Client: The target is a DUF4279 domain-containing protein from Rubripirellula lacrimiformis: MTRVTTGLNDYRYVASLYIDHPTVDPDAITRGMPIKPDRICRIGDPKRTPREGFYDRTHWSVKLQTPADGDVAEFLSMVFERLDSSRALLTELADTGGRAEIFIGLFADRCCDFEMPPTLLANLASLSLGLRLDYYGPDRSPPTP

The starting minibinder is: METLTARMTREQLEILLEILMDITLRDPAVEFLDENNYIIYLLGSHIIFYVSRDPDTGILTVIIVDRGGGSRYAEEVVEVIEEYVERIR

Predicted structure:
Amino acid sequence: MTRVTTGLNDYRYVASLYIDHPTVDPDAITRGMPIKPDRICRIGDPKRTPREGFYDRTHWSVKLQTPADGDVAEFLSMVFERLDSSRALLTELADTGGRAEIFIGLFADRCCDFEMPPTLLANLASLSLGLRLDYYGPDRSPPTP
Amino acid sequence: METLTARMTREQLEILLEILMDITLRDPAVEFLDENNYIIYLLGSHIIFYVSRDPDTGILTVIIVDRGGGSRYAEEVVEVIEEYVERIR
Repeated sequence: MTRVTTGLNDYRYVASLYIDHPTVDPDAITRGMPIKPDRICRIGDPKRTPREGFYDRTHWSVKLQTPADGDVAEFLSMVFERLDSSRALLTELADTGGRAEIFIGLFADRCCDFEMPPTLLANLASLSLGLRLDYYGPDRSPPTP
Repeated sequence: METLTARMTREQLEILLEILMDITLRDPAVEFLDENNYIIYLLGSHIIFYVSRDPDTGILTVIIVDRGGGSRYAEEVVEVIEEYVERIR
């Protein structure tokens, strides 16, 4: 029996990196990362109206560029290679109560799949990176009046 | 909130999305259907915005739908959306 492995994805995806921490200065995250953030929430800053209160944790996030034709596993391998230089930072964040997550928004109209080899899973875990997948299926048509 | 429909300017929609991105901490994804119709995915929340632009006035009709019940942020996102829409009415 032959597995069909095309070079074409049956899905599209977007990705981001999210870091959450109880105390770290977000500027320290920026200094230790190979990419600048799109959004920071600083402890003690007020939330925007109509939200009430103040942030009590550091939030740091950035959109990650995804390859035009690479699958999710290929993309995640590239993220691992890029973030390997930040290993000490990511490890320290995890050891001090923080959390780092690669988020993937996956868009597919039909059945799709991708493979996560054991080495990739081990590599992501070695950087204390979580993975979140949000799936957006064929029910994307605008509501009818 | 299953479905909420609101009319707003492009600037009002941009402000709402900025507020919501402080909750979800993900940039929205956008899918263009044509010149005047597009879909905004508020990633992390499973909330989807269907935007229709009036070509004569530029005013947007925005249909906001929660498609992924039980999303991690849905309760706060819904509350903020409902309050913001009421505020700009």

Consultant: All structures and binding outcomes here are computed predictions, not assay results.

Client: The first candidate makes the binder swaps G44->Y and E83->L. What happens?

Consultant: G44, in a loop, forms backbone hydrogen bonds with target R132 and D134; E83, in helix 2, touches target P50. Predicted binding is stronger, so this becomes the template, the design that further swaps build on. Y44 lies against target F103 and R132, its backbone bonding to D134 and Y136, while L83 still meets P50. The ring plausibly covers surface that glycine leaves bare, though either swap could contribute.

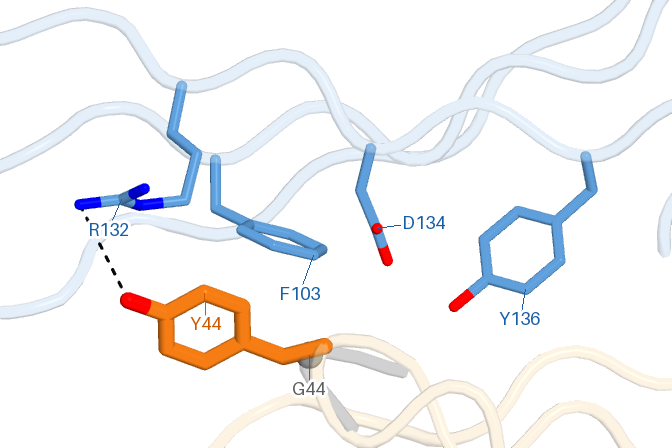
G44->Y beside target F103, R132, D134 and Y136, with the old side chain gray, the new one orange and target residues blue. Throughout, dashed lines are the polar contacts of just the one model drawn; only those that persist from model to model count as bonds in the text.

Client: What about A29->L?

Consultant: A29, in strand 2, rests on target F107. The candidate ranks worse. Leucine also reaches F107, but binder D27 loses its hold on target M1 and T2. Extra bulk may displace this stretch of the binder.

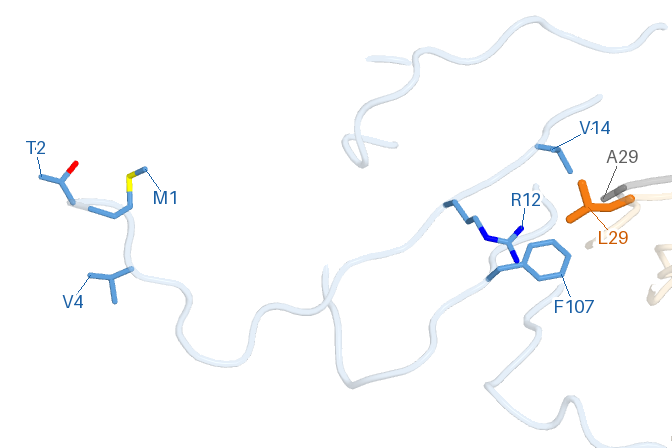
A29->L with target M1, T2, V4, R12, V14 and F107.

Client: And I15->E?

Consultant: I15, in helix 1, has no consistent contact with the target. Predicted binding is essentially unchanged, and the template stays. Glutamate finds no partner either, which probably explains why a charge is tolerated.

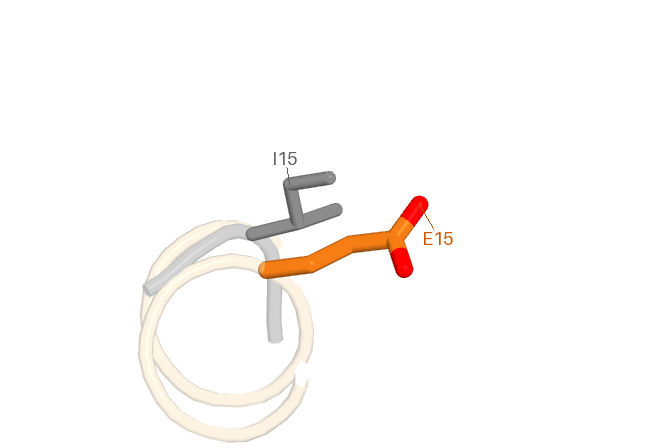
I15->E, with no target residue near enough to draw.

Client: How does L42->G fare?

Consultant: L42, in strand 3, only grazes target Y136. The swap is predicted to destabilize the complex greatly. Glycine grazes Y136 too, so direct contact explains little, although binder D27 again lets go of target M1 and T2. Leucine may support the binder's own fold, which a flexible glycine would loosen.

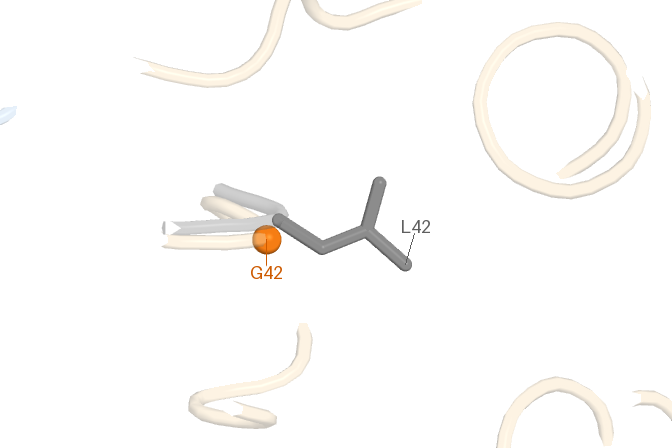
L42->G, with no target residue within drawing distance.

Client: What does L25->F do?

Consultant: L25, in the loop after helix 1, touches target Y18, R39 and H59, with a backbone hydrogen bond to S61. This swap is predicted to strengthen binding and joins the template. F25 gives up the S61 bond but keeps the other neighbors and adds target C41 and Y55. Its broad ring seems to fill this largely aromatic pocket better.

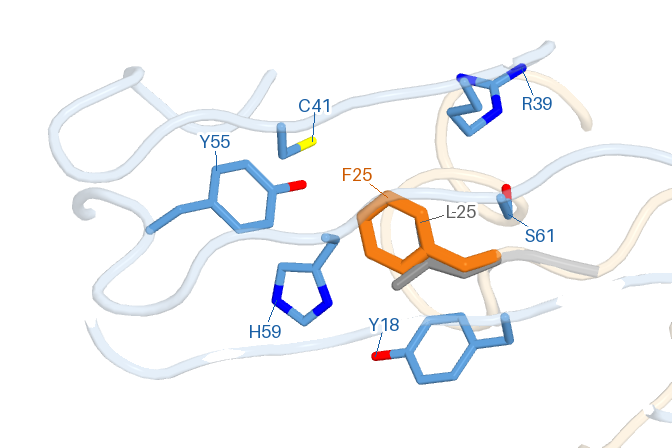
L25->F among target Y18, R39, C41, Y55, H59 and S61.

Client: Suppose we pair I19->N with D27->T?

Consultant: I19, in helix 1, lies against target R48, P50 and R51, and loop residue D27 forms a salt bridge with target K63. The pair ranks about level with the template and is not kept. N19 retains only R48, now with a hydrogen bond, and T27 touches K63 without the charge pairing. The new bond may offset the losses, or those contacts may matter little.

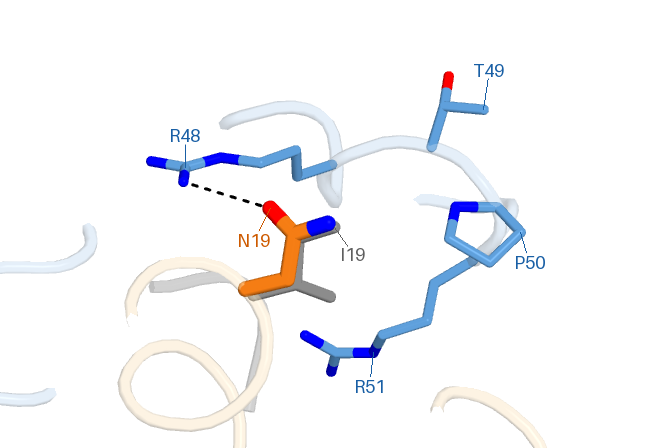
I19->N near target R48, T49, P50 and R51.

Client: How about E18->Q with P28->A?

Consultant: E18, in helix 1, makes salt bridges with target R39 and R48; P28, in strand 2, has no lasting target contact. Together they are predicted to boost binding, and both enter the template. Q18 merely brushes R39, but A28 touches target M1 and forms a backbone-to-backbone hydrogen bond with T2. Unlike proline, alanine has a backbone NH, which may help the strand pair with the target's N-terminus. The swaps' separate effects are unknown.

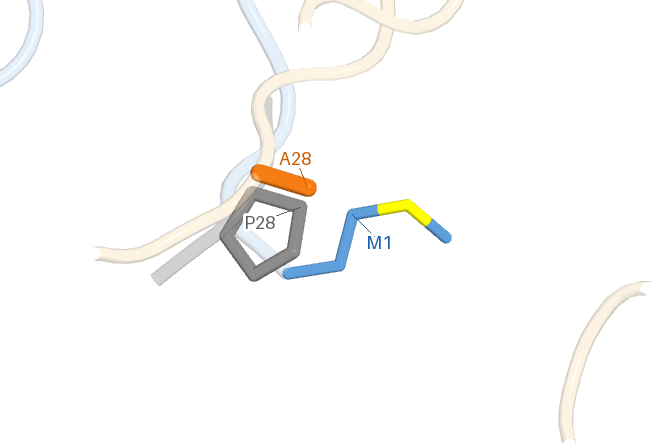
P28->A next to target M1.

Client: And F25->A with V65->L?

Consultant: F25 sits among target Y18, C41, Y55 and H59, while V65, in strand 5, touches target P143. Predicted binding is much weaker. L65 keeps P143, but A25 reaches only H59. The emptied pocket is the likelier cause, though V65->L could add to it.

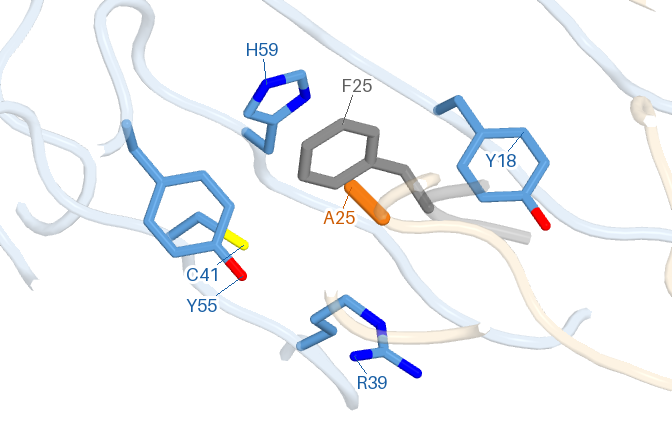
F25->A with target Y18, R39, C41, Y55 and H59.

Client: What comes of I23->H and A29->Y?

Consultant: I23, in helix 1, contacts target T49, and A29 contacts target F107. This candidate ranks far worse. H23 keeps T49, and Y29 adds target V14 to F107, yet binder I19 and D22 slip off target P50 and R48. Crowding at 29 would fit the leucine result, but histidine may share the blame.

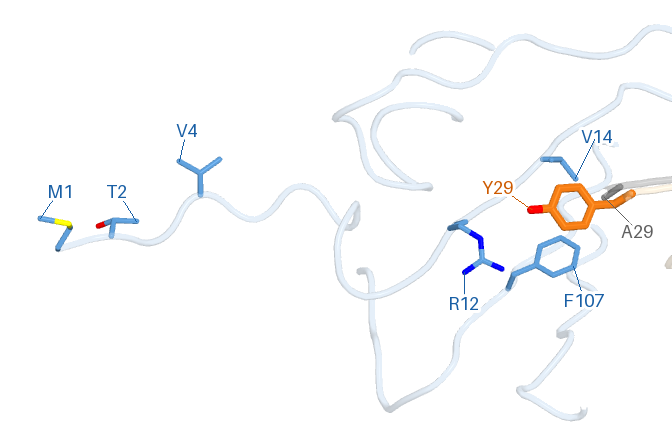
A29->Y with target M1, T2, V4, R12, V14 and F107.

Client: What about F25->N alone?

Consultant: It replaces the ring that touches target Y18, C41, Y55 and H59, and is predicted to diminish binding. N25 hydrogen-bonds to target R39 and keeps H59, but loses the rest. A small polar group apparently cannot make up for the ring's coverage.

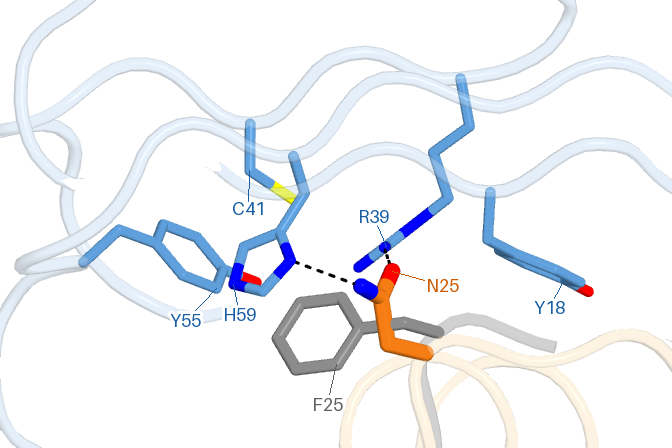
F25->N amid target Y18, R39, C41, Y55 and H59.

Client: And D27->Y with E31->D?

Consultant: In this template, D27 hydrogen-bonds to target M1 and T2 and touches K63. E31, in strand 2, meets target V4 and forms salt bridges with R12 and R140. The ranking hardly moves, so the template stands. Y27 turns to target S16, D38, S61, V62 and K63, while D31 keeps the salt bridges but loses V4. This looks like an even trade.

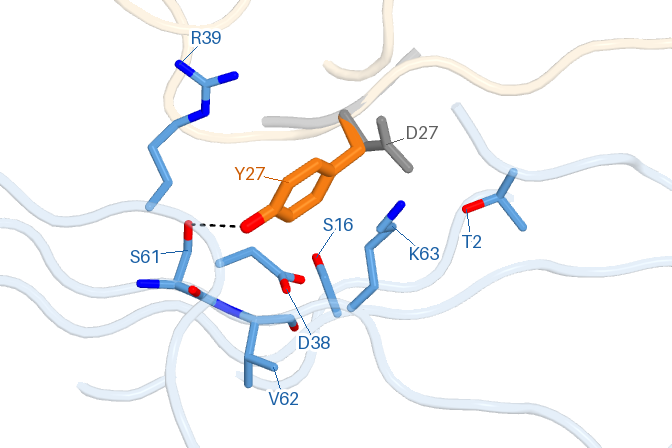
D27->Y with target T2, S16, D38, R39, S61, V62 and K63.

Client: How do F25->W and L33->Q fare?

Consultant: F25 occupies the pocket of target Y18, C41, Y55 and H59; L33, in strand 2, skims target R140. The pair is predicted to weaken binding. W25 adds target R39 and I40 but loses Y55, and Q33 only skims target P142. Tryptophan may be too large to sit as phenylalanine does, though its effect is not isolated.

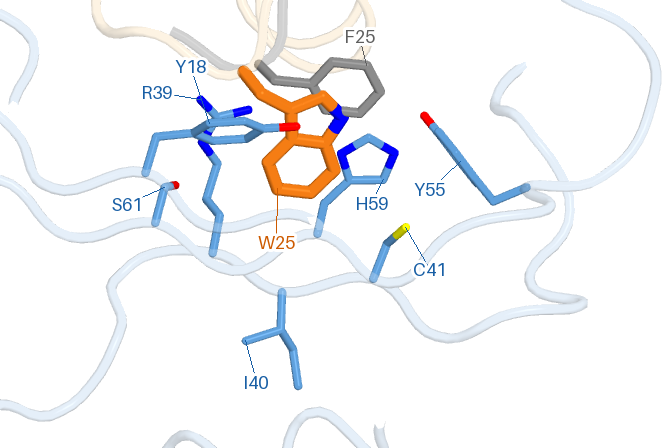
F25->W among target Y18, R39, I40, C41, Y55, H59 and S61.

Client: What about Q18->M with F32->V?

Consultant: Q18 lightly touches target R39, and F32, in strand 2, lies against target R3. Predicted binding is far weaker. Neither new residue keeps a steady target contact, and binder D27 loses target M1. Removing the ring may unsettle the strand beside the target's N-terminus, but methionine could also be responsible.

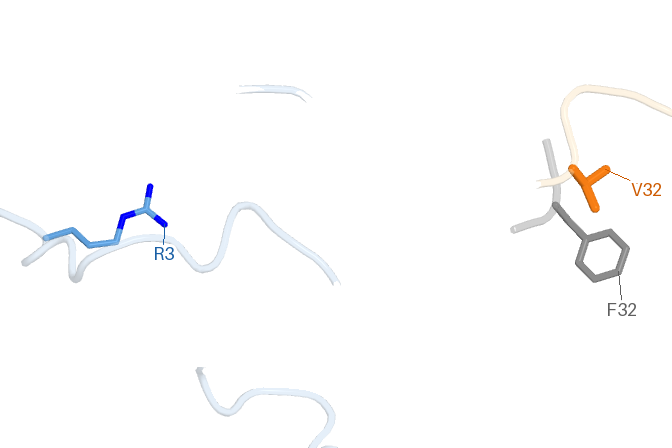
F32->V beside target R3.

Client: And F25->L with Y50->F?

Consultant: F25 fills its aromatic pocket, while Y50, in strand 4, touches target D139, S141 and P142 and hydrogen-bonds to the D139 backbone. The candidate ranks worse. L25 retains only target H59, and F50, lacking the hydroxyl, trades D139 for R140. Leucine has already ranked below phenylalanine at 25, so the hydroxyl's worth remains uncertain.

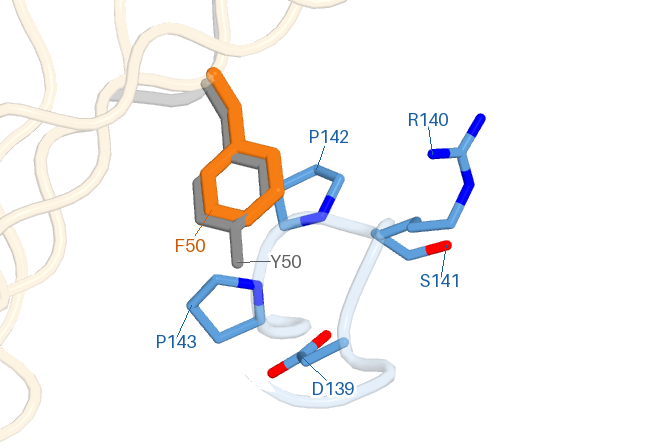
Y50->F with target D139, R140, S141, P142 and P143.

Client: What happens with A29->M and E76->R?

Consultant: A29 rests on target F107, and E76, in helix 2, forms a salt bridge with target R51. These swaps are predicted to destabilize the complex markedly. M29 still touches F107, and R76 pairs with target E52 instead. Binder contacts with target M1, T49 and P50 disappear. Bulk at 29 is again suspect, as is a positive charge near R51.

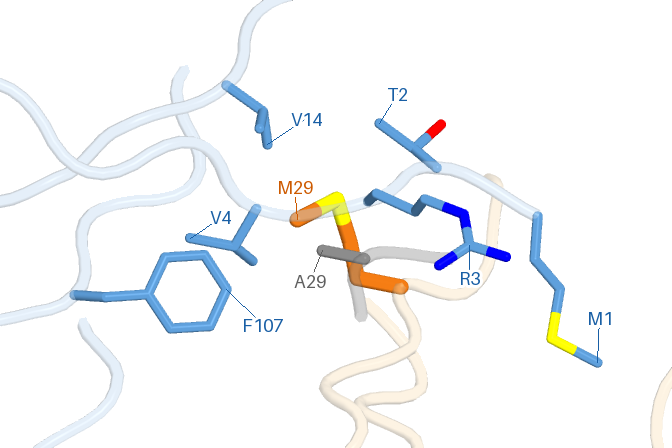
A29->M with target M1, T2, R3, V4, V14 and F107.

Client: And L17->W with R26->E?

Consultant: L17, in helix 1, just brushes target M1. Loop residue R26 lies against target Y18 and F103 and forms a salt bridge with E101, despite the like charge of nearby R132. The pair is predicted to weaken binding severely. W17 has no stable target contact, E26 keeps only a new backbone bond to target R39, and binder F25 loses Y18. Reversing the charge near E101 is a likely cause, though tryptophan might also disturb the helix.

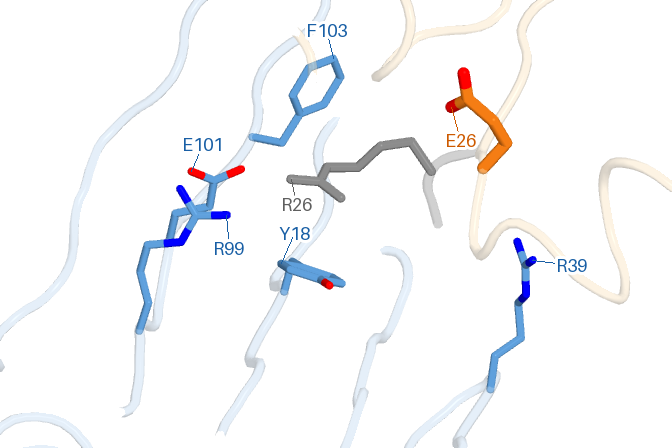
R26->E near target Y18, R39, R99, E101 and F103.

Client: Which design comes out best overall?

Consultant: The template carrying E18->Q, L25->F, P28->A, G44->Y and E83->L. It ranks far better than the start, and its interface is predicted with confidence. Its sequence is: METLTARMTREQLEILLQILMDITFRDAAVEFLDENNYIIYLLYSHIIFYVSRDPDTGILTVIIVDRGGGSRYAEEVVEVIELYVERIR

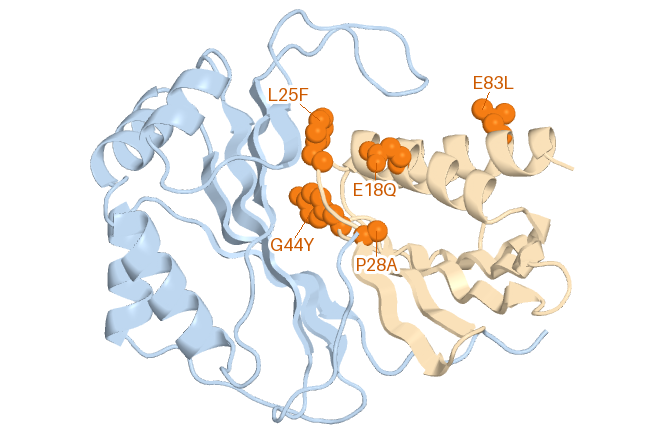
The final complex, with the target pale blue, the binder pale orange and side chains that differ from the start as orange spheres.

Client: So what does this target want from a binder?

Consultant: The predictions favor phenylalanine at binder position 25, in the pocket of target Y18, C41, Y55 and H59. Less certainly, because they change only alongside other residues, they favor tyrosine at 44 against target F103 and R132, arginine at 26 facing target E101, and a ring at 32 beside target R3.

They also favor a strand that pairs with the target's N-terminus, with alanine rather than proline at 28 and a small residue at 29. The modelled interface further draws on binder Y41 and L43 over target F107 and Y136, and on acidic side chains at 22, 31 and 76 facing target arginines.

Binder positions 15, 19 and 27 appear tolerant. The things to avoid are bulk at 29, a small or polar residue at 25, probably charge reversals at 26 and 76, and glycine at 42, where leucine seems to matter despite little direct contact with the target.